A binder at this site had to fit a small hydrophobic patch ringed by charged and polar side chains, most of them acidic. Covering such a patch costs the neighbouring groups some of their water, so they need suitable partners in return. The target was a DUF7344 domain-containing protein from Halorientalis, and the binder was a nanobody.

Target sequence: MTPREYESDGRGLDSTADPSFDRWLELLAHRDRRLVLSTLAENGDERIPVSVLSDEVARERGDDVNPEAVLIDLHHVHLPKLSREDIIEYDPEESLVTYRGHDGLERCLRAVQDAAAD

Starting nanobody: QVQLQESGGGLVQAGGSLRLSCATSTHISSRDIMAWFRQAPGKEREFVAVLHVGSGFTDYANSVKNRFTISRDNAKNTVYLQMNSLKPEDTAVYYCAAGTRAGRLYRPSGYDNWGQGTQVTVSS

Predicted starting complex, target first:
């Protein structure tokens, strides 16, 4: 064990030294996952249907995006990935999502969205 | 800036039915989230029903499930709340609300536009 004395304790490098940071970046690497997280982060702890999420993602992506195709990808790829990282509770049988969140992930999400808006 | 106007309130005996209407000044689009809230004297405004137009999703407060139904008629730019098996506890001013924020379906803060309200009084 190397003491953090060599780490110059005053710089606050927790986010770059945090093993979860690379996992958060992976979660944020997909536009549809960012759109889902943005919708959920505004939620007041209520469960939200996957059909509502798929419609919101399709709407934000553009007029010719099919919500049913988005719904399939949410169920098979995106929601399981977010659930494995404990960011959401995902009930595939009821098609419901509850946001658990993570402050670090949400800070990263806001930064990415601010950069994309420029 | 959609304008909302509720109608259909009134006095009804317990066990009776009413249908509230909410006329909208603009076409109800797939981006819209329409909801009904109610407020009894001395209490905070509480959620009653929601319709997410794009997905067709609807949901209800536990106290009104299986008794109330939210629906819409786009040709008339109108949202409805059918209220069956009314109870004295349903007495309140009912408000129609409109917004576009799918992350806040159940909270008044999720809604940007509100009607003036219509009184529903259920006698025992």
């Amino acid at each position: 064990m190397t003491p953090r004395e060599y780490e110059s304790d005053g710089r606050g490098l927790d986010s770059t030294a945090d093993p979860s940071f690379d996992r958060w970046l992976e979660l944020l690497a997909h536009r549809d996952r960012r759109l889902v997280l943005s919708t959920l982060a505004e939620n007041g702890d209520e469960r939200i249907p996957v059909s509502v999420l798929s419609d919101e993602v399709a709407r934000e992506r553009g007029d010719d995006v099919n919500p049913e195709a988005v719904l399939i990808d949410l169920h098979h790829v995106h929601l399981p990935k977010l659930s494995r990282e404990d960011i959401i509770e995902y009930d595939p049988e009821e098609s419901l999502v509850t946001y658990r969140g993570h402050d670090g992930l949400e800070r990263c999400l806001r930064a990415v969205q601010d950069a994309a808006a420029d | 800036q959609v304008q909302l106007q509720e109608s259909g309130g009134g006095l009804v005996q317990a066990g009776g039915s009413l249908r509230l209407s909410c006329a909208t000044s603009t076409h109800i689009s797939s981006r819209d989230i329409m909801a009904w809230f109610r407020q009894a004297p001395g209490k905070e405004r509480e959620f009653v029903a929601v319709l997410h137009v794009g997905s067709g999703f609807t949901d209800y407060a536990n106290s009104v499930k299986n008794r109330f139904t939210i629906s819409r008629d786009n040709a008339k730019n109108t949202v409805y709340l059918q209220m069956n098996s009314l109870k004295p506890e349903d007495t309140a001013v009912y408000y129609c609300a409109a917004g576009t924020r799918a992350g806040r379906l159940y909270r008044p803060s999720g809604y940007d536009n509100w009607g003036q309200g219509t009184q529903v009084t259920v006698s025992s």

Every structure and binding effect described here was computed, not measured. Numbering runs sequentially along each chain and follows no antibody scheme.

In the starting model, the nanobody's CDR2 lay against target P49, S51, V52 and D55, while CDR3 reached target E42, N43, E46 and E56. In CDR1, R31 sat against the like-charged target R59. Each step was made from, and compared with, the best design so far, called the parent sequence.

Step 1 introduced S55N in CDR2, and the modelled interaction became much weaker. The serine had rested against target S51 and V52, whereas the asparagine variant could not be placed reliably on the target. The larger amide may have been hard to accommodate so close to the surface.

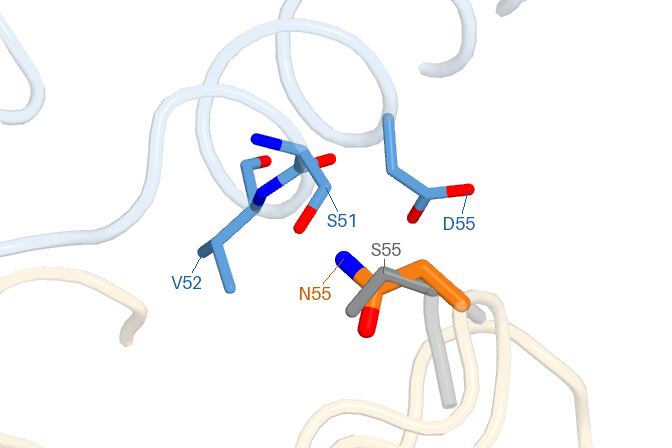
S55N laid onto the parent's pose near target S51, V52 and D55, with the old side chain in gray, the new one in orange and target residues in blue. These views use one predicted model apiece and draw its polar contacts as dashes; the description keeps to bonds found in a majority of the models.

In step 2, H52K/G103Q was predicted to weaken binding greatly. H52 in CDR2 had contacted target V52 and D55 and hydrogen-bonded to E56, while G103 in CDR3 had bonded through its backbone to target N43. No dependable pose emerged. Adding positive charge near acidic residues was evidently not enough, although the loss could not be assigned to either mutation.

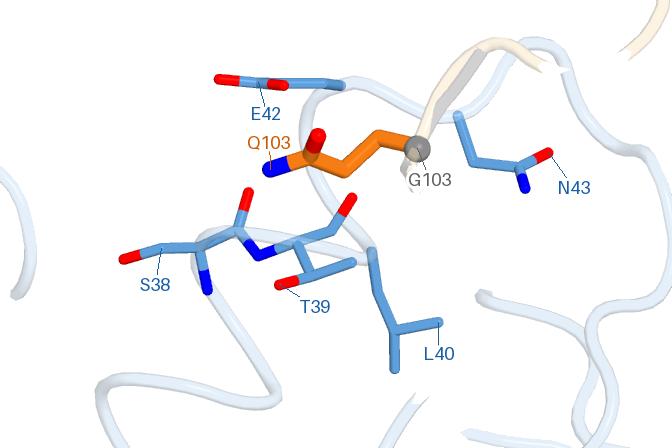
G103Q laid onto the parent's pose, with target S38, T39, L40, E42 and N43.

Step 3, R101N/G103L in CDR3, also gave a much weaker modelled interaction. Binder R101 had only grazed target E42, and G103 had supplied the backbone bonding to target N43. The variant's placement was uncertain. Like the previous variant, it put a sizeable side chain at position 103, which suggested crowding, but both carried a second mutation that could have been responsible.

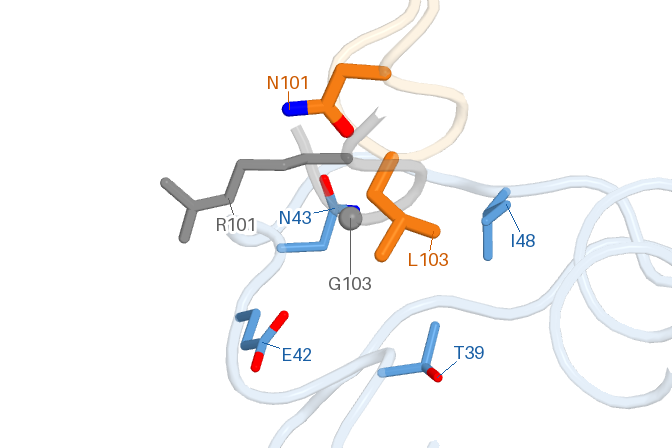
R101N/G103L with target T39, E42, N43 and I48.

Step 4 made F57W in CDR2, which was predicted to strengthen binding. The phenylalanine had covered target P49 and V52. The tryptophan kept P49 and reached target L96, and its broader ring probably suited these nonpolar side chains better. The pose also shifted: binder H52 gave up its hydrogen bond to target E56 and its packing against D55, settling against target S51 and hydrogen-bonding to S51 and D55. F57W was carried forward into the parent sequence.

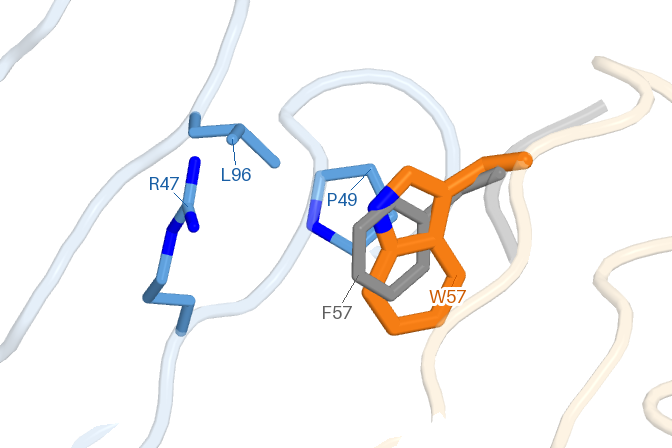
F57W with target R47, P49 and L96, the old binder laid onto the new pose.

With A102K in step 5, the modelled interaction got far weaker. This CDR3 alanine had been in light contact with target T39, N43, I48, V52 and E56, and the lysine variant had no convincing pose. So many neighbours around a methyl group implied a confined, partly nonpolar space, probably unsuitable for a long charged side chain even with a glutamate nearby.

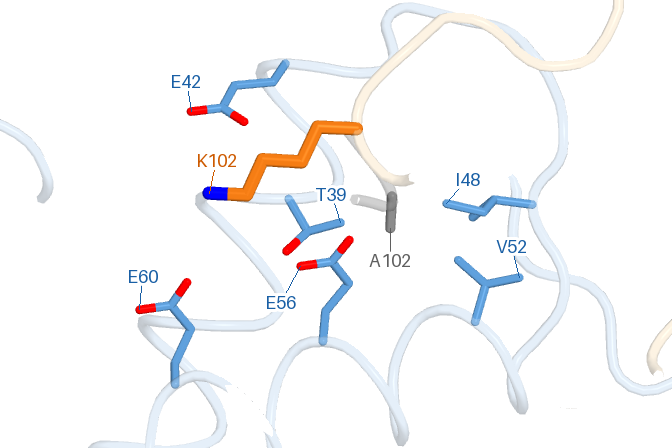
A102K among target T39, E42, I48, V52, E56 and E60.

H52L, in step 6, was predicted to weaken binding sharply. The binder's histidine had lain against target S51 and V52 while hydrogen-bonding to S51 and D55. With leucine, the complex could not be modelled with confidence. Leucine is of broadly similar size but makes no side-chain hydrogen bonds, so the polar ring appeared to matter.

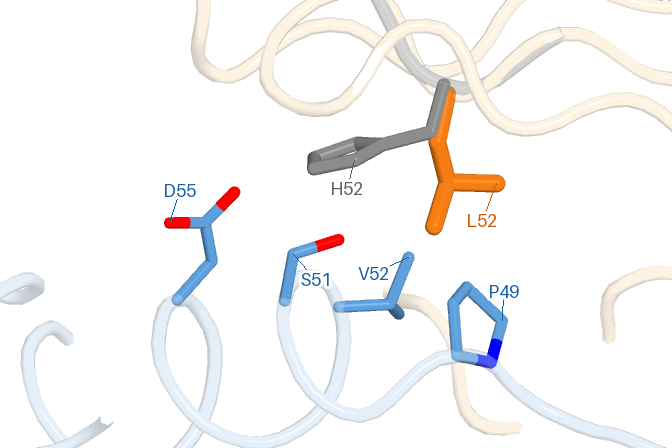
H52L laid onto the parent's pose, with target P49, S51, V52 and D55.

Step 7, G103P, left predicted binding about the same. In this parent sequence the glycine only brushed target T39, E42 and N43, and proline kept light contact with the latter two. Glycine was therefore not essential here, perhaps because the compact proline ring fitted the existing turn of CDR3. The mutation was not retained.

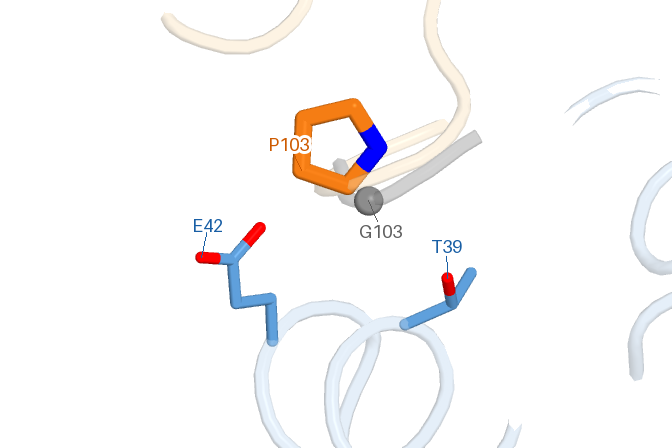
G103P beside target T39 and E42.

Step 8 combined S55R/R101I and made the modelled interaction much weaker. Binder S55 had been hydrogen-bonded to target S51. Binder R101, marginal in the starting pose, by now formed salt bridges with target E56 and E60 while lying against the like-charged R59. The variant found no reliable placement. Both the lost charge pairing and the added bulk in CDR2 were plausible causes, and this step could not separate them.

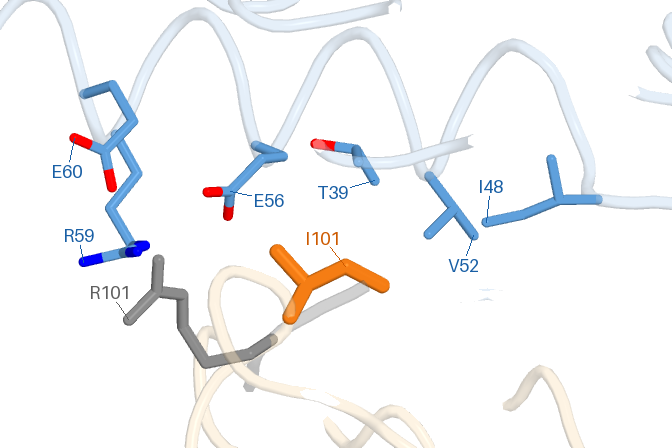
R101I with target T39, I48, V52, E56, R59 and E60.

In step 9, W57V was predicted to weaken binding by a wide margin. Valine touched target S51 and V52 in place of the tryptophan's partners, P49 and L96. As the nanobody shifted, its H52 and S55 lost their hydrogen bonds to target S51. New contacts from binder R31 and I33 to target R59, and from binder H52 to target D55, did not compensate. Together with step 4, this pointed to a preference for a large aromatic face over target P49.

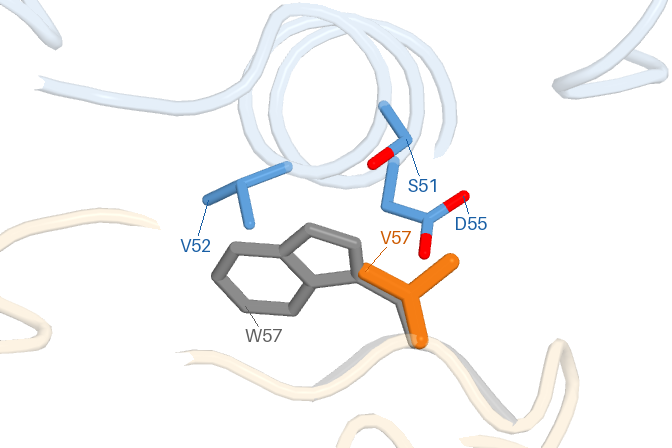
W57V with target S51, V52 and D55, the old binder laid onto the new pose.

Step 10 placed L105E in CDR3, and the modelled interaction weakened greatly. The leucine had leaned on target I48, with its backbone hydrogen-bonded to target N43. No trustworthy pose was obtained with glutamate. A carboxylate would be a poor partner for isoleucine, and it may also have been repelled by the acidic surroundings.

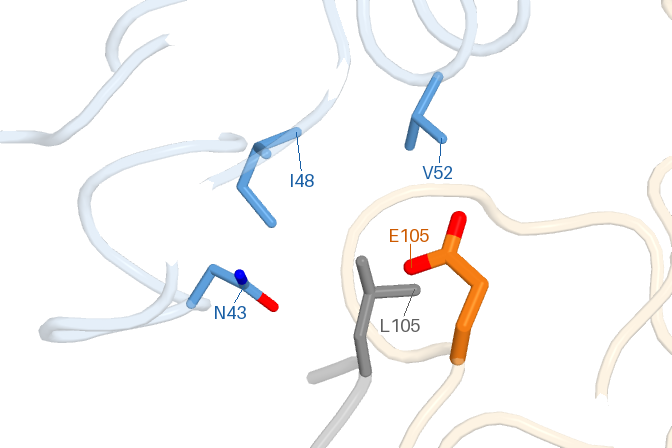
L105E near target N43, I48 and V52.

After T100H in step 11, the modelled interaction was essentially unchanged. Both side chains at this CDR3 position made only glancing contact with target E56 and R59. Binder R101 stopped resting against target R59, with no apparent net cost. Histidine offered no evident new interaction, and the parent sequence kept threonine.

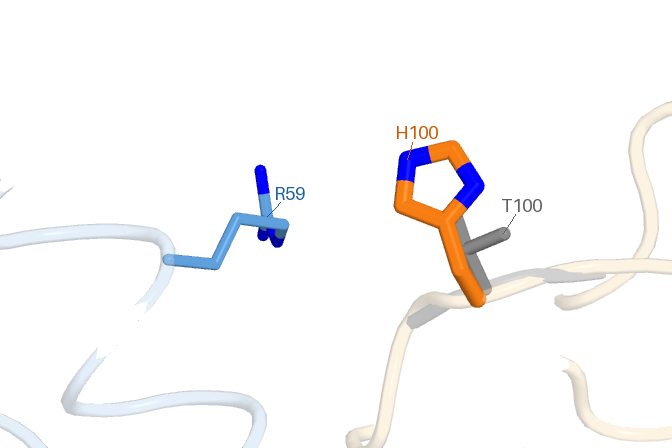
T100H beside target R59.

Step 12 made Y106A in CDR3, which was predicted to weaken binding severely. The tyrosine had lain against target E46 and hydrogen-bonded to the backbone of target R47. The alanine variant could not be positioned with any certainty. Since ring and hydroxyl were removed together, this step alone did not show which mattered.

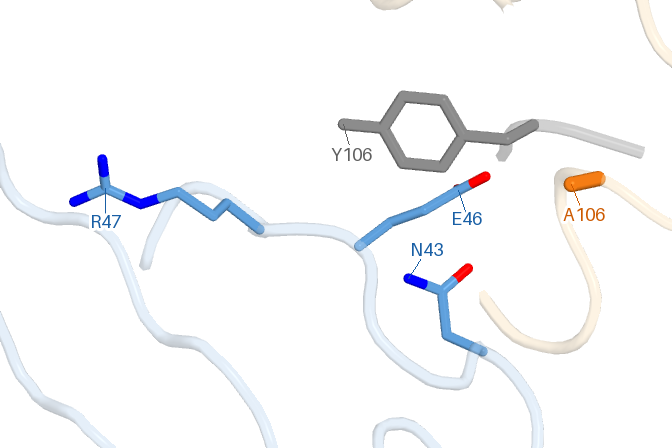
Y106A with target N43, E46 and R47.

Step 13 made G54A in CDR2, and the modelled interaction became much stronger. The glycine had no consistent target contact, and alanine only grazed target D55 and R59. The larger changes lay elsewhere. The backbones of S30 and R31 in CDR1 gained hydrogen bonds to target R59, and binder H52 settled against target D55, while binder H52 and S55 lost their bonds to target S51.

The methyl group's own contacts seemed too light to explain the gain. Alanine restricts the backbone more than glycine does, so it may have favored a loop shape that seated the whole nanobody better. G54A joined F57W in the parent sequence.

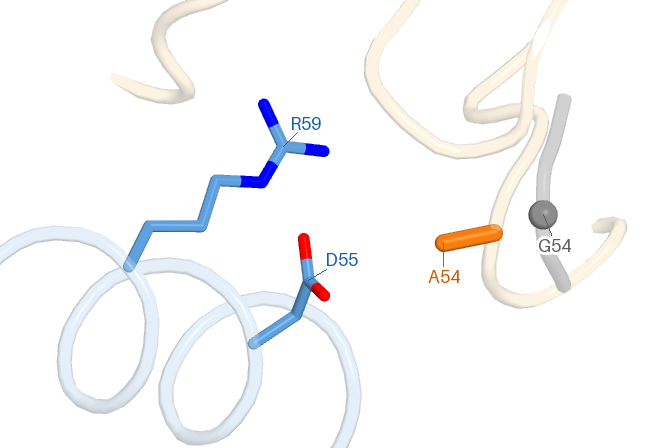
G54A with target D55 and R59, the old binder laid onto the new pose.

T100Y, in step 14, was predicted to weaken binding greatly. In the new parent sequence, the backbone of binder T100 hydrogen-bonded to target R59, whereas tyrosine made no persistent contact. The large ring may have displaced this part of CDR3. The smaller histidine had been tolerated, though in an earlier parent sequence that lacked this bond.

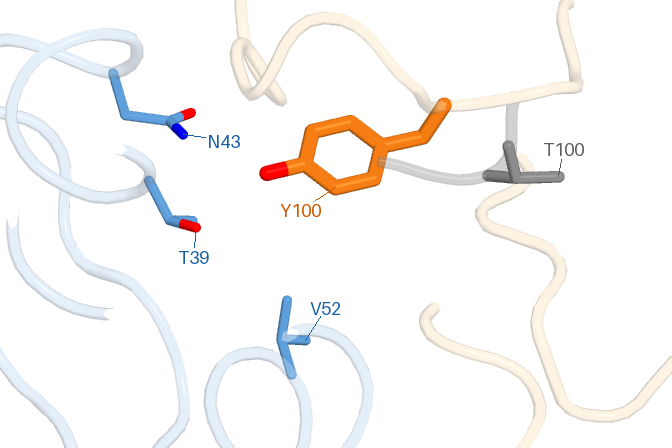
T100Y with target T39, N43 and V52, the old binder laid onto the new pose.

Step 15 paired D32Y/Y106F, and the modelled interaction got stronger. In CDR1, D32 had made no stable contact, and the new tyrosine lightly touched target R59. In CDR3, Y106 had rested on target E46, while phenylalanine contacted target N43 and I48 as well. The hydroxyl at position 106 was thus dispensable here, suggesting that the ring had been the important loss in step 12. A better seated ring and the removal of a negative charge facing an acidic target could each have helped, but neither mutation was tested alone. Both were carried forward.

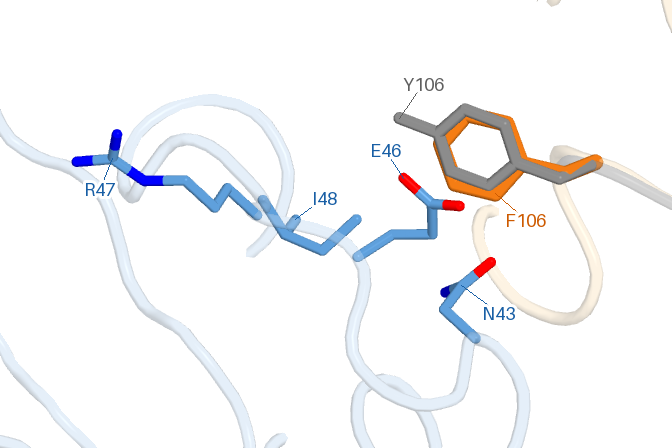
Y106F among target N43, E46, R47 and I48.

In step 16, R101E was predicted to weaken binding. The binder's arginine had formed salt bridges with target E56 and E60, whereas glutamate put a negative charge close to E60. Trading attraction for repulsion was the likely cause, and arginine stayed.

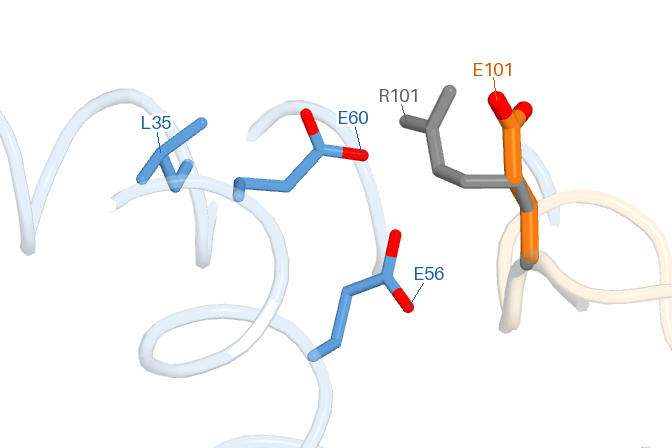
R101E with target L35, E56 and E60.

The best design overall was the one from step 15, carrying D32Y/G54A/F57W/Y106F. Its interface was modelled with confidence, and its predicted binding was much stronger than that of the starting nanobody.

Final nanobody: QVQLQESGGGLVQAGGSLRLSCATSTHISSRYIMAWFRQAPGKEREFVAVLHVASGWTDYANSVKNRFTISRDNAKNTVYLQMNSLKPEDTAVYYCAAGTRAGRLFRPSGYDNWGQGTQVTVSS

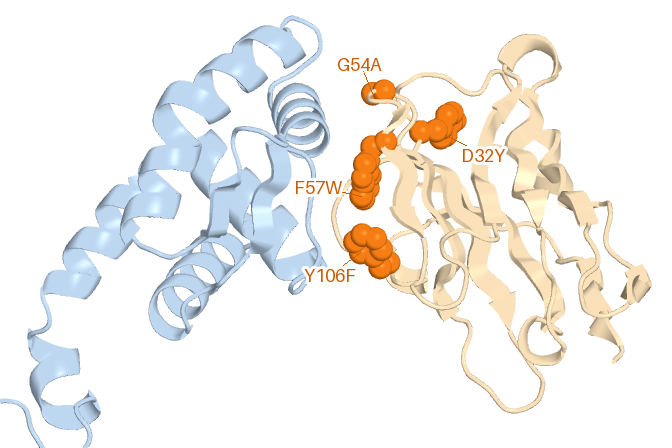
The whole final complex, with the target in pale blue, the binder in pale orange and side chains that differ from the start as orange spheres.

For this target, the predictions favored two aromatic anchors on the binder: tryptophan at 57 over target P49 and V52, and a ring at 106, phenylalanine in the best design, against target N43, E46 and I48. They also favored histidine at binder position 52, hydrogen-bonded to target D55, and arginine at 101, paired with target E56 and E60. Much of the remaining interface used the binder's backbone, with S30, R31 and T100 bonding to target R59, and A102, R104 and L105 to target N43.

Around those contacts, the models preferred compact binder residues: alanine over glycine at 54, serine at 55, alanine at 102, and glycine or proline at 103. They argued against shrinking either aromatic anchor, replacing H52 with leucine, putting tyrosine at 100 or lysine at 102, and bringing glutamate to 101 or 105. Despite the acidic surface, positive charge appeared useful only where it had room and could reach a carboxylate.